The target is a cation transporter with the sequence: MLENFFRTTYLIFNQIKVVHSIPGRLRLFVPNLSNVPEELKKYDDEVKKFILSKKGIKSVEYSYITNKILLYYDPNLISEKEILEWMNKVWKTVINHPELYQNKSLKEIEDNLEVFYDLIKKL

The starting binder is a nanobody, numbered sequentially along its chain: QVQLQESGGGLVQPGGSLRLSCAASGFDFEFYNMYWVRQAPEKGLEWVSTIRSVGGRAYYKDSVKGRFTVSRDNAKNTLYLQMNSLKPEDAAQYYCAKRLLSSEWKTPGNINFLYRGQGTQVTVSS

In silico complex, binder last:
């Protein structure tokens, strides 16, 4: 179930659309955001913490109802293009490492989140 | 470079308490699971406690449950172990540890794949 979510989300990820963009503020539409399994929604704070670890991103909010993400960022530190490229690299890392979630319990996946972080920071 | 520096060990009598600290540097501490392990003379390395980066959930070896409390302060990059009701069998060199992460290592929880500091000695004697 979680394996299908991650794989399906990657296939749709290149369909993320910029809804509105001005320097420092970026609103995105993410087509499959509403299909996030309920058991993963309890990790919203951790997902936001990870996104905020990217230098230049100031805040992030998203809605599972509207399928939209709102980002505030420092345009002197990171551009819209760099944010989108980074998000794509993160998802490519997820699909390239199925051993960290395929055939794993939610608890085992949680134990492996540090591995994803470590891989992404080395990019 | 990853550095872990343990402190707070010492000599206590049975039933006493100690609080161990571990100063961490060289990595983004808040995103990594942290571990306490210990080694007594003539024994192998033994897992004591885990605290996850996600949600701060703590896990304990059965023999220390209810007596030991692991915690972390991500703002100070510091891991703690509060040890209460100490017993002679708790005497050991205590190490703070993090998982070795490489492209070849995929088994979580294997104690032999932990990077650890120099340790701090806990001695329990009457």
């Amino acid at each position: 179930m979680l394996e299908n979510f991650f794989r399906t989300t990657y296939l749709i990820f290149n369909q993320i659309k910029v809804v509105h963009s001005i320097p420092g503020r970026l609103r995105l539409f993410v087509p499959n955001l509403s299909n996030v399994p309920e058991e993963l929604k309890k990790y919203d704070d951790e997902v936001k913490k990870f996104i905020l670890s990217k230098k230049g991103i100031k805040s992030v909010e998203y809605s599972y109802i509207t399928n939209k993400i709102l980002l505030y960022y420092d345009p002197n530190l990171i551009s819209e293009k760099e944010i989108l490229e980074w998000m794509n690299k993160v998802w490519k890392t997820v699909i390239n490492h199925p051993e960290l979630y395929q055939n794993k319990s939610l608890k085992e996946i949680e134990d492996n989140l540090e591995v994803f972080y470590d891989l992404i920071k080395k990019l | 470079q990853v550095q872990l520096q343990e402190s707070g060990g010492g000599l206590v009598q049975p039933g006493g308490s100690l609080r161990l600290s571990c100063a961490a540097s060289g990595f983004d501490f808040e995103f990594y699971n942290m571990y306490w392990v210990r080694q007594a003379p003539e024994k192998g390395l033994e897992w004591v406690s885990t605290i996850r980066s996600v949600g701060g959930r703590a896990y304990y070896k059965d023999s220390v449950k209810g007596r030991f409390t692991v915690s972390r302060d991500n703002a100070k990059n510091t891991l703690y172990l509060q040890m209460n009701s100490l017993k002679p069998e708790d005497a050991a060199q205590y190490y703070c540890a993090k998982r070795l992460l490489s492209s070849e290592w995929k088994t979580p929880g294997n104690i032999n794949f932990l990077y650890r500091g120099q340790g701090t000695q806990v001695t329990v004697s009457s």

All structures and binding effects described here are computed predictions, not experimental measurements.

## Round 1: position 32

The first replacement is Y to K at position 32, in the binder's CDR1, where the tyrosine rests against target E114 and Y117 and hydrogen-bonds to D118. The model estimates that this diminishes binding, so the starting design remains the current lead. The lysine forms salt bridges with target E114 and D118 but gives up Y117, suggesting that complementary charge does not make up for the ring's packing.

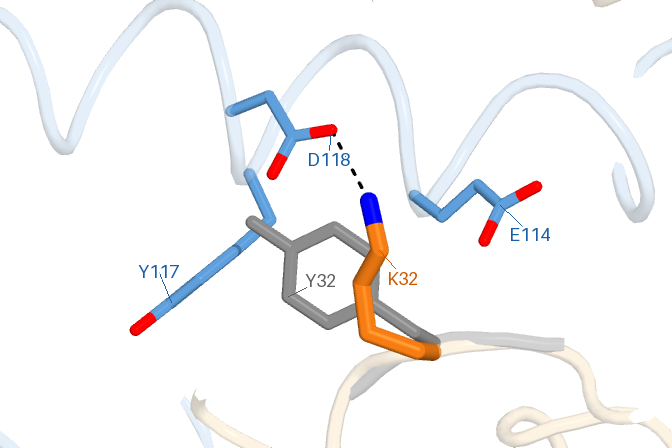
Y to K at position 32, with the old side chain in gray, the new one in orange and target E114, Y117 and D118 in blue. In every panel, a dashed line is a polar contact in that particular model; the text goes by what most predictions agree on, which may be fewer bonds.

## Round 2: positions 32, 59 and 106

This round combines Y to R at position 32, Y to P at position 59 and K to L at position 106. Binder Y32 meets target E114, Y117 and D118; Y59, in CDR2, lies against target K107; and K106, in CDR3, pairs with target E99. Relative to the current lead, the predicted outcome is a loss. The variant cannot be placed reliably on the target, so contacts offer no explanation.

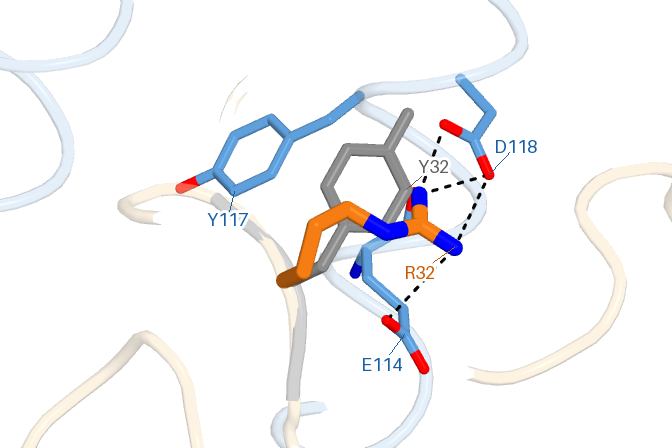
Y to R at position 32, with target E114, Y117 and D118.

## Round 3: positions 101 and 106

CDR3 receives L to P at position 101 and K to V at position 106. The leucine leans on target E114 and D118, and the lysine forms a salt bridge with target E99. The pair is expected to leave binding about as it is, and is not kept. The proline only grazes D118 and the valine has no stable partner. New contacts may compensate: binder R52 and Y59 with target D111, and binder W105 with target K104.

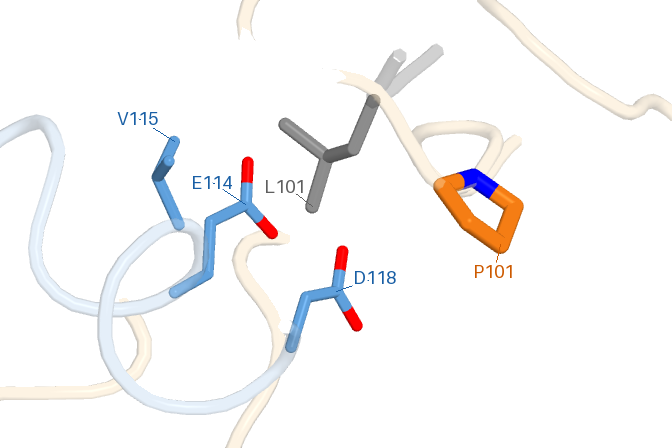
L to P at position 101, with target E114, V115 and D118.

## Round 4: positions 28 and 54

The replacements are D to M at position 28 and V to R at position 54. In CDR1, D28 hydrogen-bonds to target Y117, while V54 in CDR2 sits among target Y43, E46 and L113. The variant's affinity is estimated to be far lower than that of the current lead. No dependable pose emerges. Losing the hydrogen bond or forcing a long, charged side chain into a partly hydrophobic site could each be responsible.

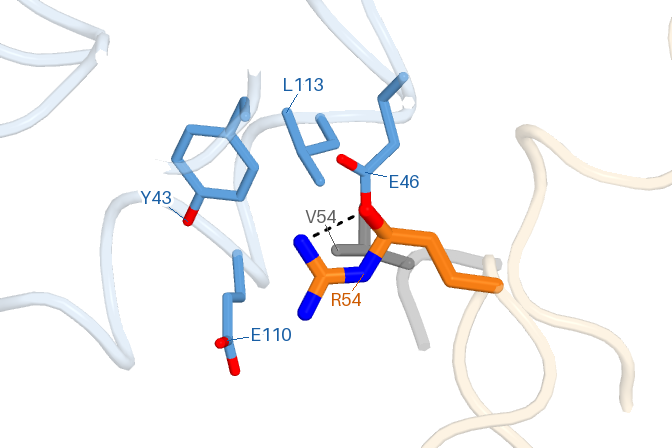
V to R at position 54, with target Y43, E46, E110 and L113.

## Round 5: positions 101, 106 and 108

L to P at position 101 and K to V at position 106 return, joined in CDR3 by P to R at position 108. Binder L101 contacts target E114 and D118, K106 pairs with target E99, and P108 just brushes target N112. Modelled engagement of the target wanes. P101 and V106 behave as in round 3, and the new arginine finds no lasting partner. Comparison with that round implicates position 108, where proline may help shape the loop.

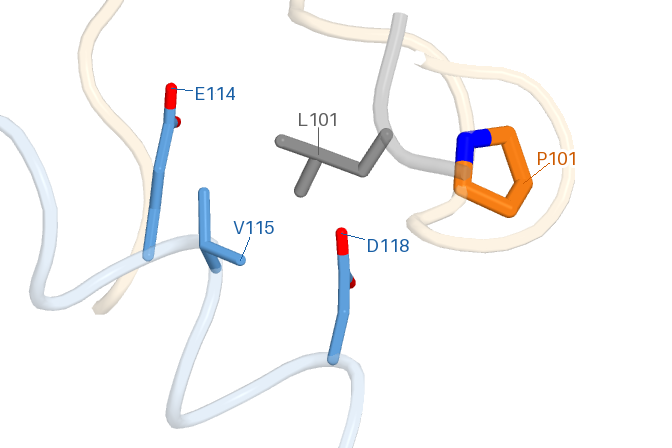
L to P at position 101, beside target E114, V115 and D118.

## Round 6: positions 52, 54 and 105

The binder is altered by R to N at position 52 and V to F at position 54, in CDR2, and W to Y at position 105, in CDR3. R52 forms salt bridges with target E110 and D111, V54 contacts target Y43, E46 and L113, and W105 has no consistent partner. The predicted grip tightens, and this variant becomes the current lead.

F54 lies against target E46, K49, F50 and L113, whereas N52 scarcely reaches the two acids and Y105 remains unengaged. Binder Y32 also loses its packing with target E114. The phenyl ring plausibly fills a partly hydrophobic site better than valine, although no replacement is tested alone.

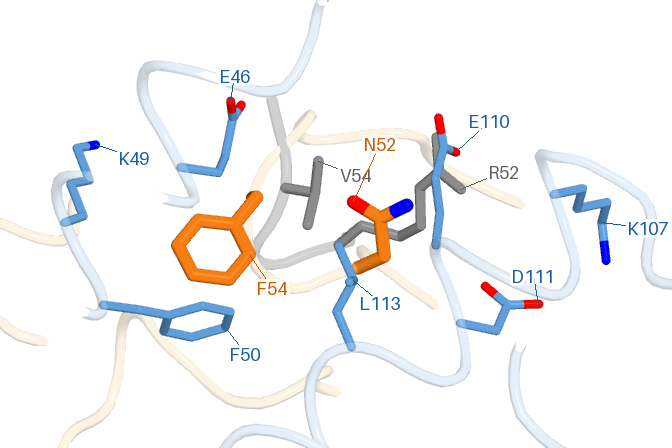
V to F at position 54 and R to N at position 52, with target residues including E46, K49, F50, E110, D111 and L113.

## Round 7: positions 57 and 102

Next come R to H at position 57, in CDR2, and S to D at position 102, in CDR3. The arginine forms a salt bridge with target E110, and the serine lightly touches target K122. The model estimates little change in binding, and the current lead stands. Histidine hydrogen-bonds to E110, perhaps standing in for the salt bridge, while the aspartate makes no persistent contact.

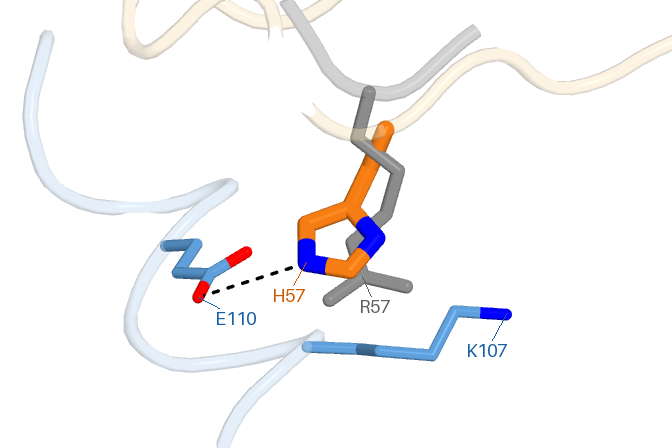
R to H at position 57, with target K107 and E110.

## Round 8: position 104

E to G at position 104 removes a CDR3 side chain that has no regular contact with the target. Against the current lead, the computed outcome is a wash, and the replacement is set aside. Glycine is equally uninvolved. Elsewhere, binder Y32 regains packing with target E114 while binder F31 loses it with target K49. The glutamate appears to contribute little.

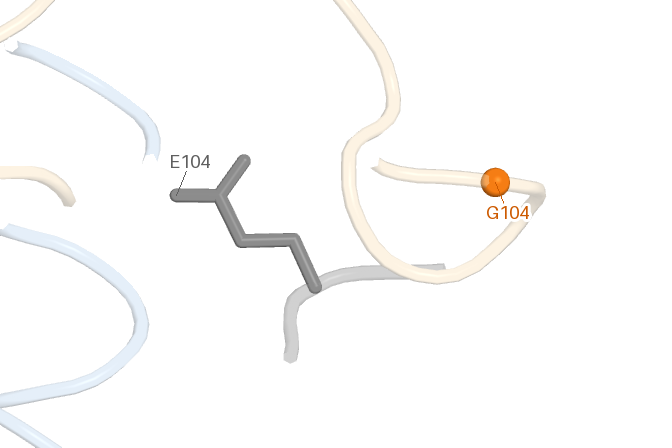
E to G at position 104, with the old binder laid onto the new pose and no target residue close enough to draw.

## Round 9: positions 53, 102 and 103

This variant carries S to Y at position 53, in CDR2, and S to Q at positions 102 and 103, in CDR3. S53 skims target L113, S102 skims target K122, and S103 has no settled contact. These replacements are expected to weaken binding greatly. Tyrosine may be too bulky beside binder F54, but without a reliable pose or separate tests this remains conjecture.

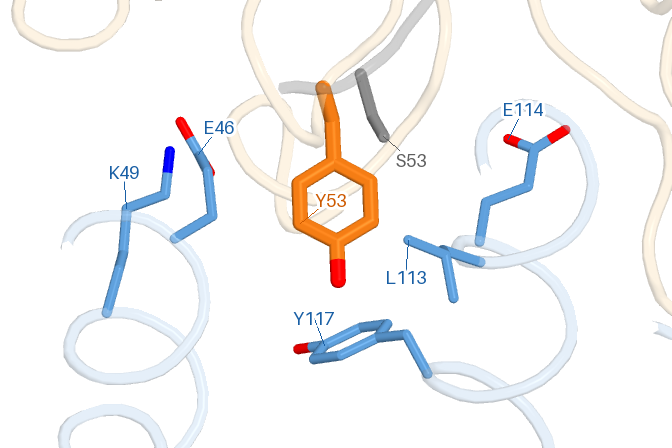
S to Y at position 53, with target E46, K49, L113, E114 and Y117.

## Round 10: positions 52, 101 and 102

The replacements are N to I at position 52, L to I at position 101 and S to R at position 102. Binder L101 rests on target E114 and D118, while N52 only brushes target E110 and D111, and S102 target K122. Affinity is estimated to be far below that of the current lead.

I52 meets E110, I101 retains only E114, and R102 grazes target V115. The whole binder shifts: F54 gains contacts, but D28 parts from target Y117 and F31 from target K49. Disruption of these CDR1 contacts may explain the loss, though which replacement drives it is unresolved.

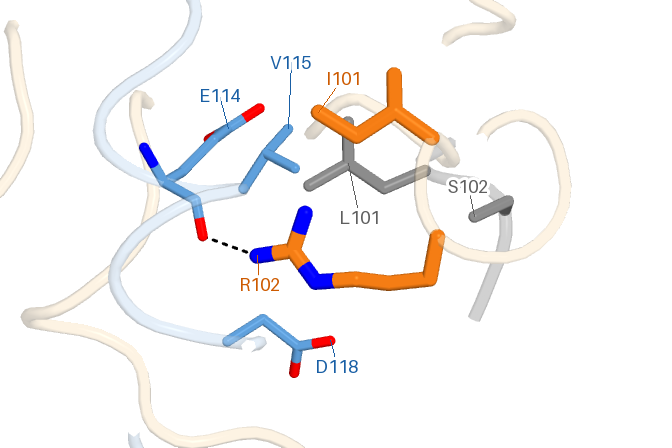
L to I at position 101 and S to R at position 102, with target E114, V115 and D118 and the old binder laid onto the new pose.

## Round 11: positions 57 and 103

R to S at position 57 is paired with S to A at position 103. Binder R57 forms its salt bridge with target E110, and S103 has no stable partner. Predicted engagement persists essentially unchanged, and neither replacement is retained. The new serine hydrogen-bonds to target K107, and the alanine stays free. Together with round 7, this suggests that position 57 accepts various polar side chains.

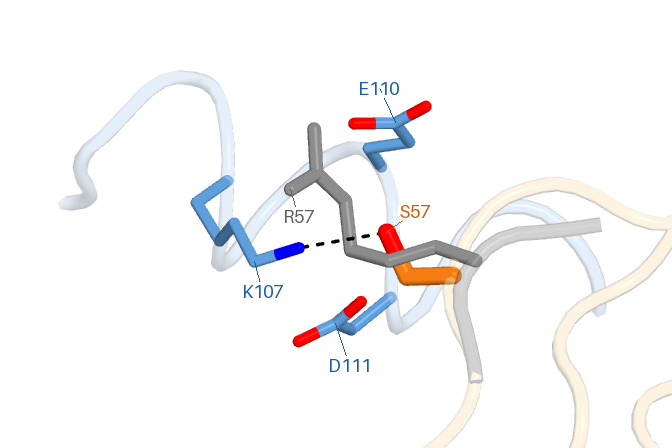
R to S at position 57, with target K107, E110 and D111.

## Round 12: position 106

The binder is altered by K to V at position 106 alone. In the current lead, this lysine no longer holds a steady contact with the target. The modelled grip tightens, and the replacement is carried forward.

The backbone of V106 hydrogen-bonds to target N112. Its neighbour Y105 now lies against target K104 and E108 and hydrogen-bonds to the backbone of target L100. Among the costs, binder N33 loses a hydrogen bond and R99 a salt bridge, both with target E114. Branched valine may favor a loop shape that presents Y105 to the target. Rounds 3 and 5 show no such benefit, possibly because they have tryptophan at position 105 and other changes in the loop.

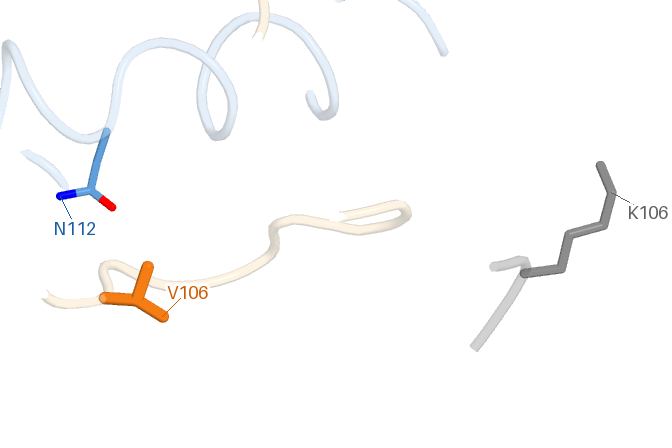
K to V at position 106, with target N112 and the old binder laid onto the new pose.

## Round 13: position 109

G to D at position 109 alters a CDR3 residue with no sustained target contact. The model estimates that binding diminishes. Aspartate gains no partner, and binder Y105 loses both its hydrogen bond to target L100 and its packing with target I109. The effect seems indirect, with glycine's flexibility perhaps needed to seat Y105.

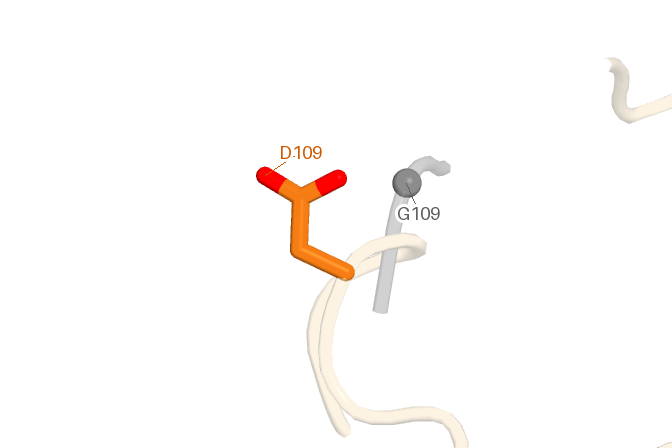
G to D at position 109, with the old binder laid onto the new pose and no target residue near enough to show.

## Round 14: positions 55 and 101

G to R at position 55, in CDR2, accompanies L to P at position 101. The glycine has no stable contact, and the leucine by now only grazes target D118. The predicted outcome is a gain, and both replacements enter the current lead. R55 forms a salt bridge with target E46 and a hydrogen bond to the backbone of target K42, while P101 remains marginal. The arginine's contacts offer a plausible explanation, but a contribution from proline cannot be separated out.

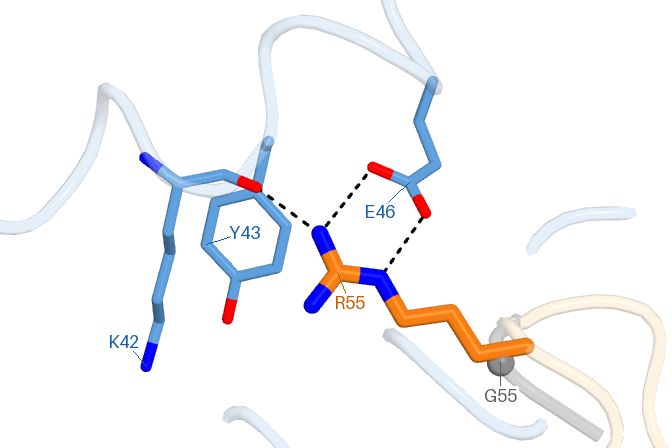
G to R at position 55, with target K42, Y43 and E46.

## Round 15: positions 99 and 103

CDR3 receives R to E at position 99 and S to I at position 103. The arginine makes slight contact with target E114, as does the serine with target L100 and V115. The pair is expected to weaken binding severely, and is discarded. No trustworthy pose is obtained, so repulsion between the new glutamate and target E114, or crowding by isoleucine, can only be suggested.

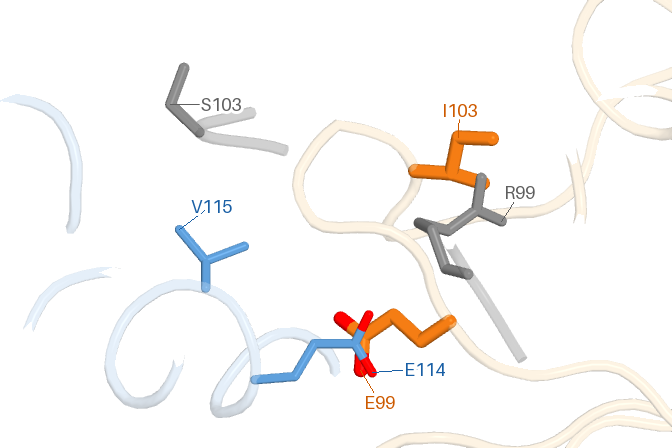
R to E at position 99 and S to I at position 103, with target E114 and V115 and the variant laid onto the earlier design's pose.

## The resulting design

The best design is that of round 14, which is predicted to bind far better than the starting nanobody. It carries N52, F54, R55, P101, Y105 and V106, and its interface is modelled with confidence.

Its sequence is: QVQLQESGGGLVQPGGSLRLSCAASGFDFEFYNMYWVRQAPEKGLEWVSTINSFRGRAYYKDSVKGRFTVSRDNAKNTLYLQMNSLKPEDAAQYYCAKRLPSSEYVTPGNINFLYRGQGTQVTVSS

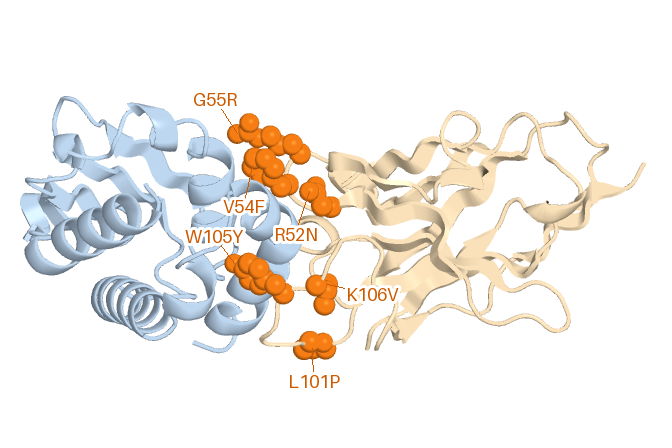
The final complex, with the target in pale blue, the binder in pale orange and side chains that differ from the start as orange spheres.

The predictions favor a binder that sets aromatic side chains against this largely helical surface. In CDR1, F31 and Y32 gather around target Y117, supported by a hydrogen bond from binder D28. In CDR2, F54 occupies the site formed by target Y43, E46, E110 and L113. In CDR3, Y105 nestles among target residues including L100, I109, V115 and F116, while the backbone of binder V106 holds target N112.

Around these rings, the favored side chains are polar or basic ones facing the target's acids: binder R55 at E46, R57 at E110 and D111, N52 and Y59 at D111, and N33 at D111 and E114. Binder positions 57 and 104 appear tolerant of change.

The predictions discourage trading binder Y32 for a basic residue, or disturbing P108 and G109, which probably shape CDR3. Arginine at position 54, bulk at positions 53, 102 and 103, and an acid at position 99 also warrant caution, although each is seen only in combination. Overall, the modelled target rewards aromatic packing bordered by complementary polar groups, on loops that hold those rings in place.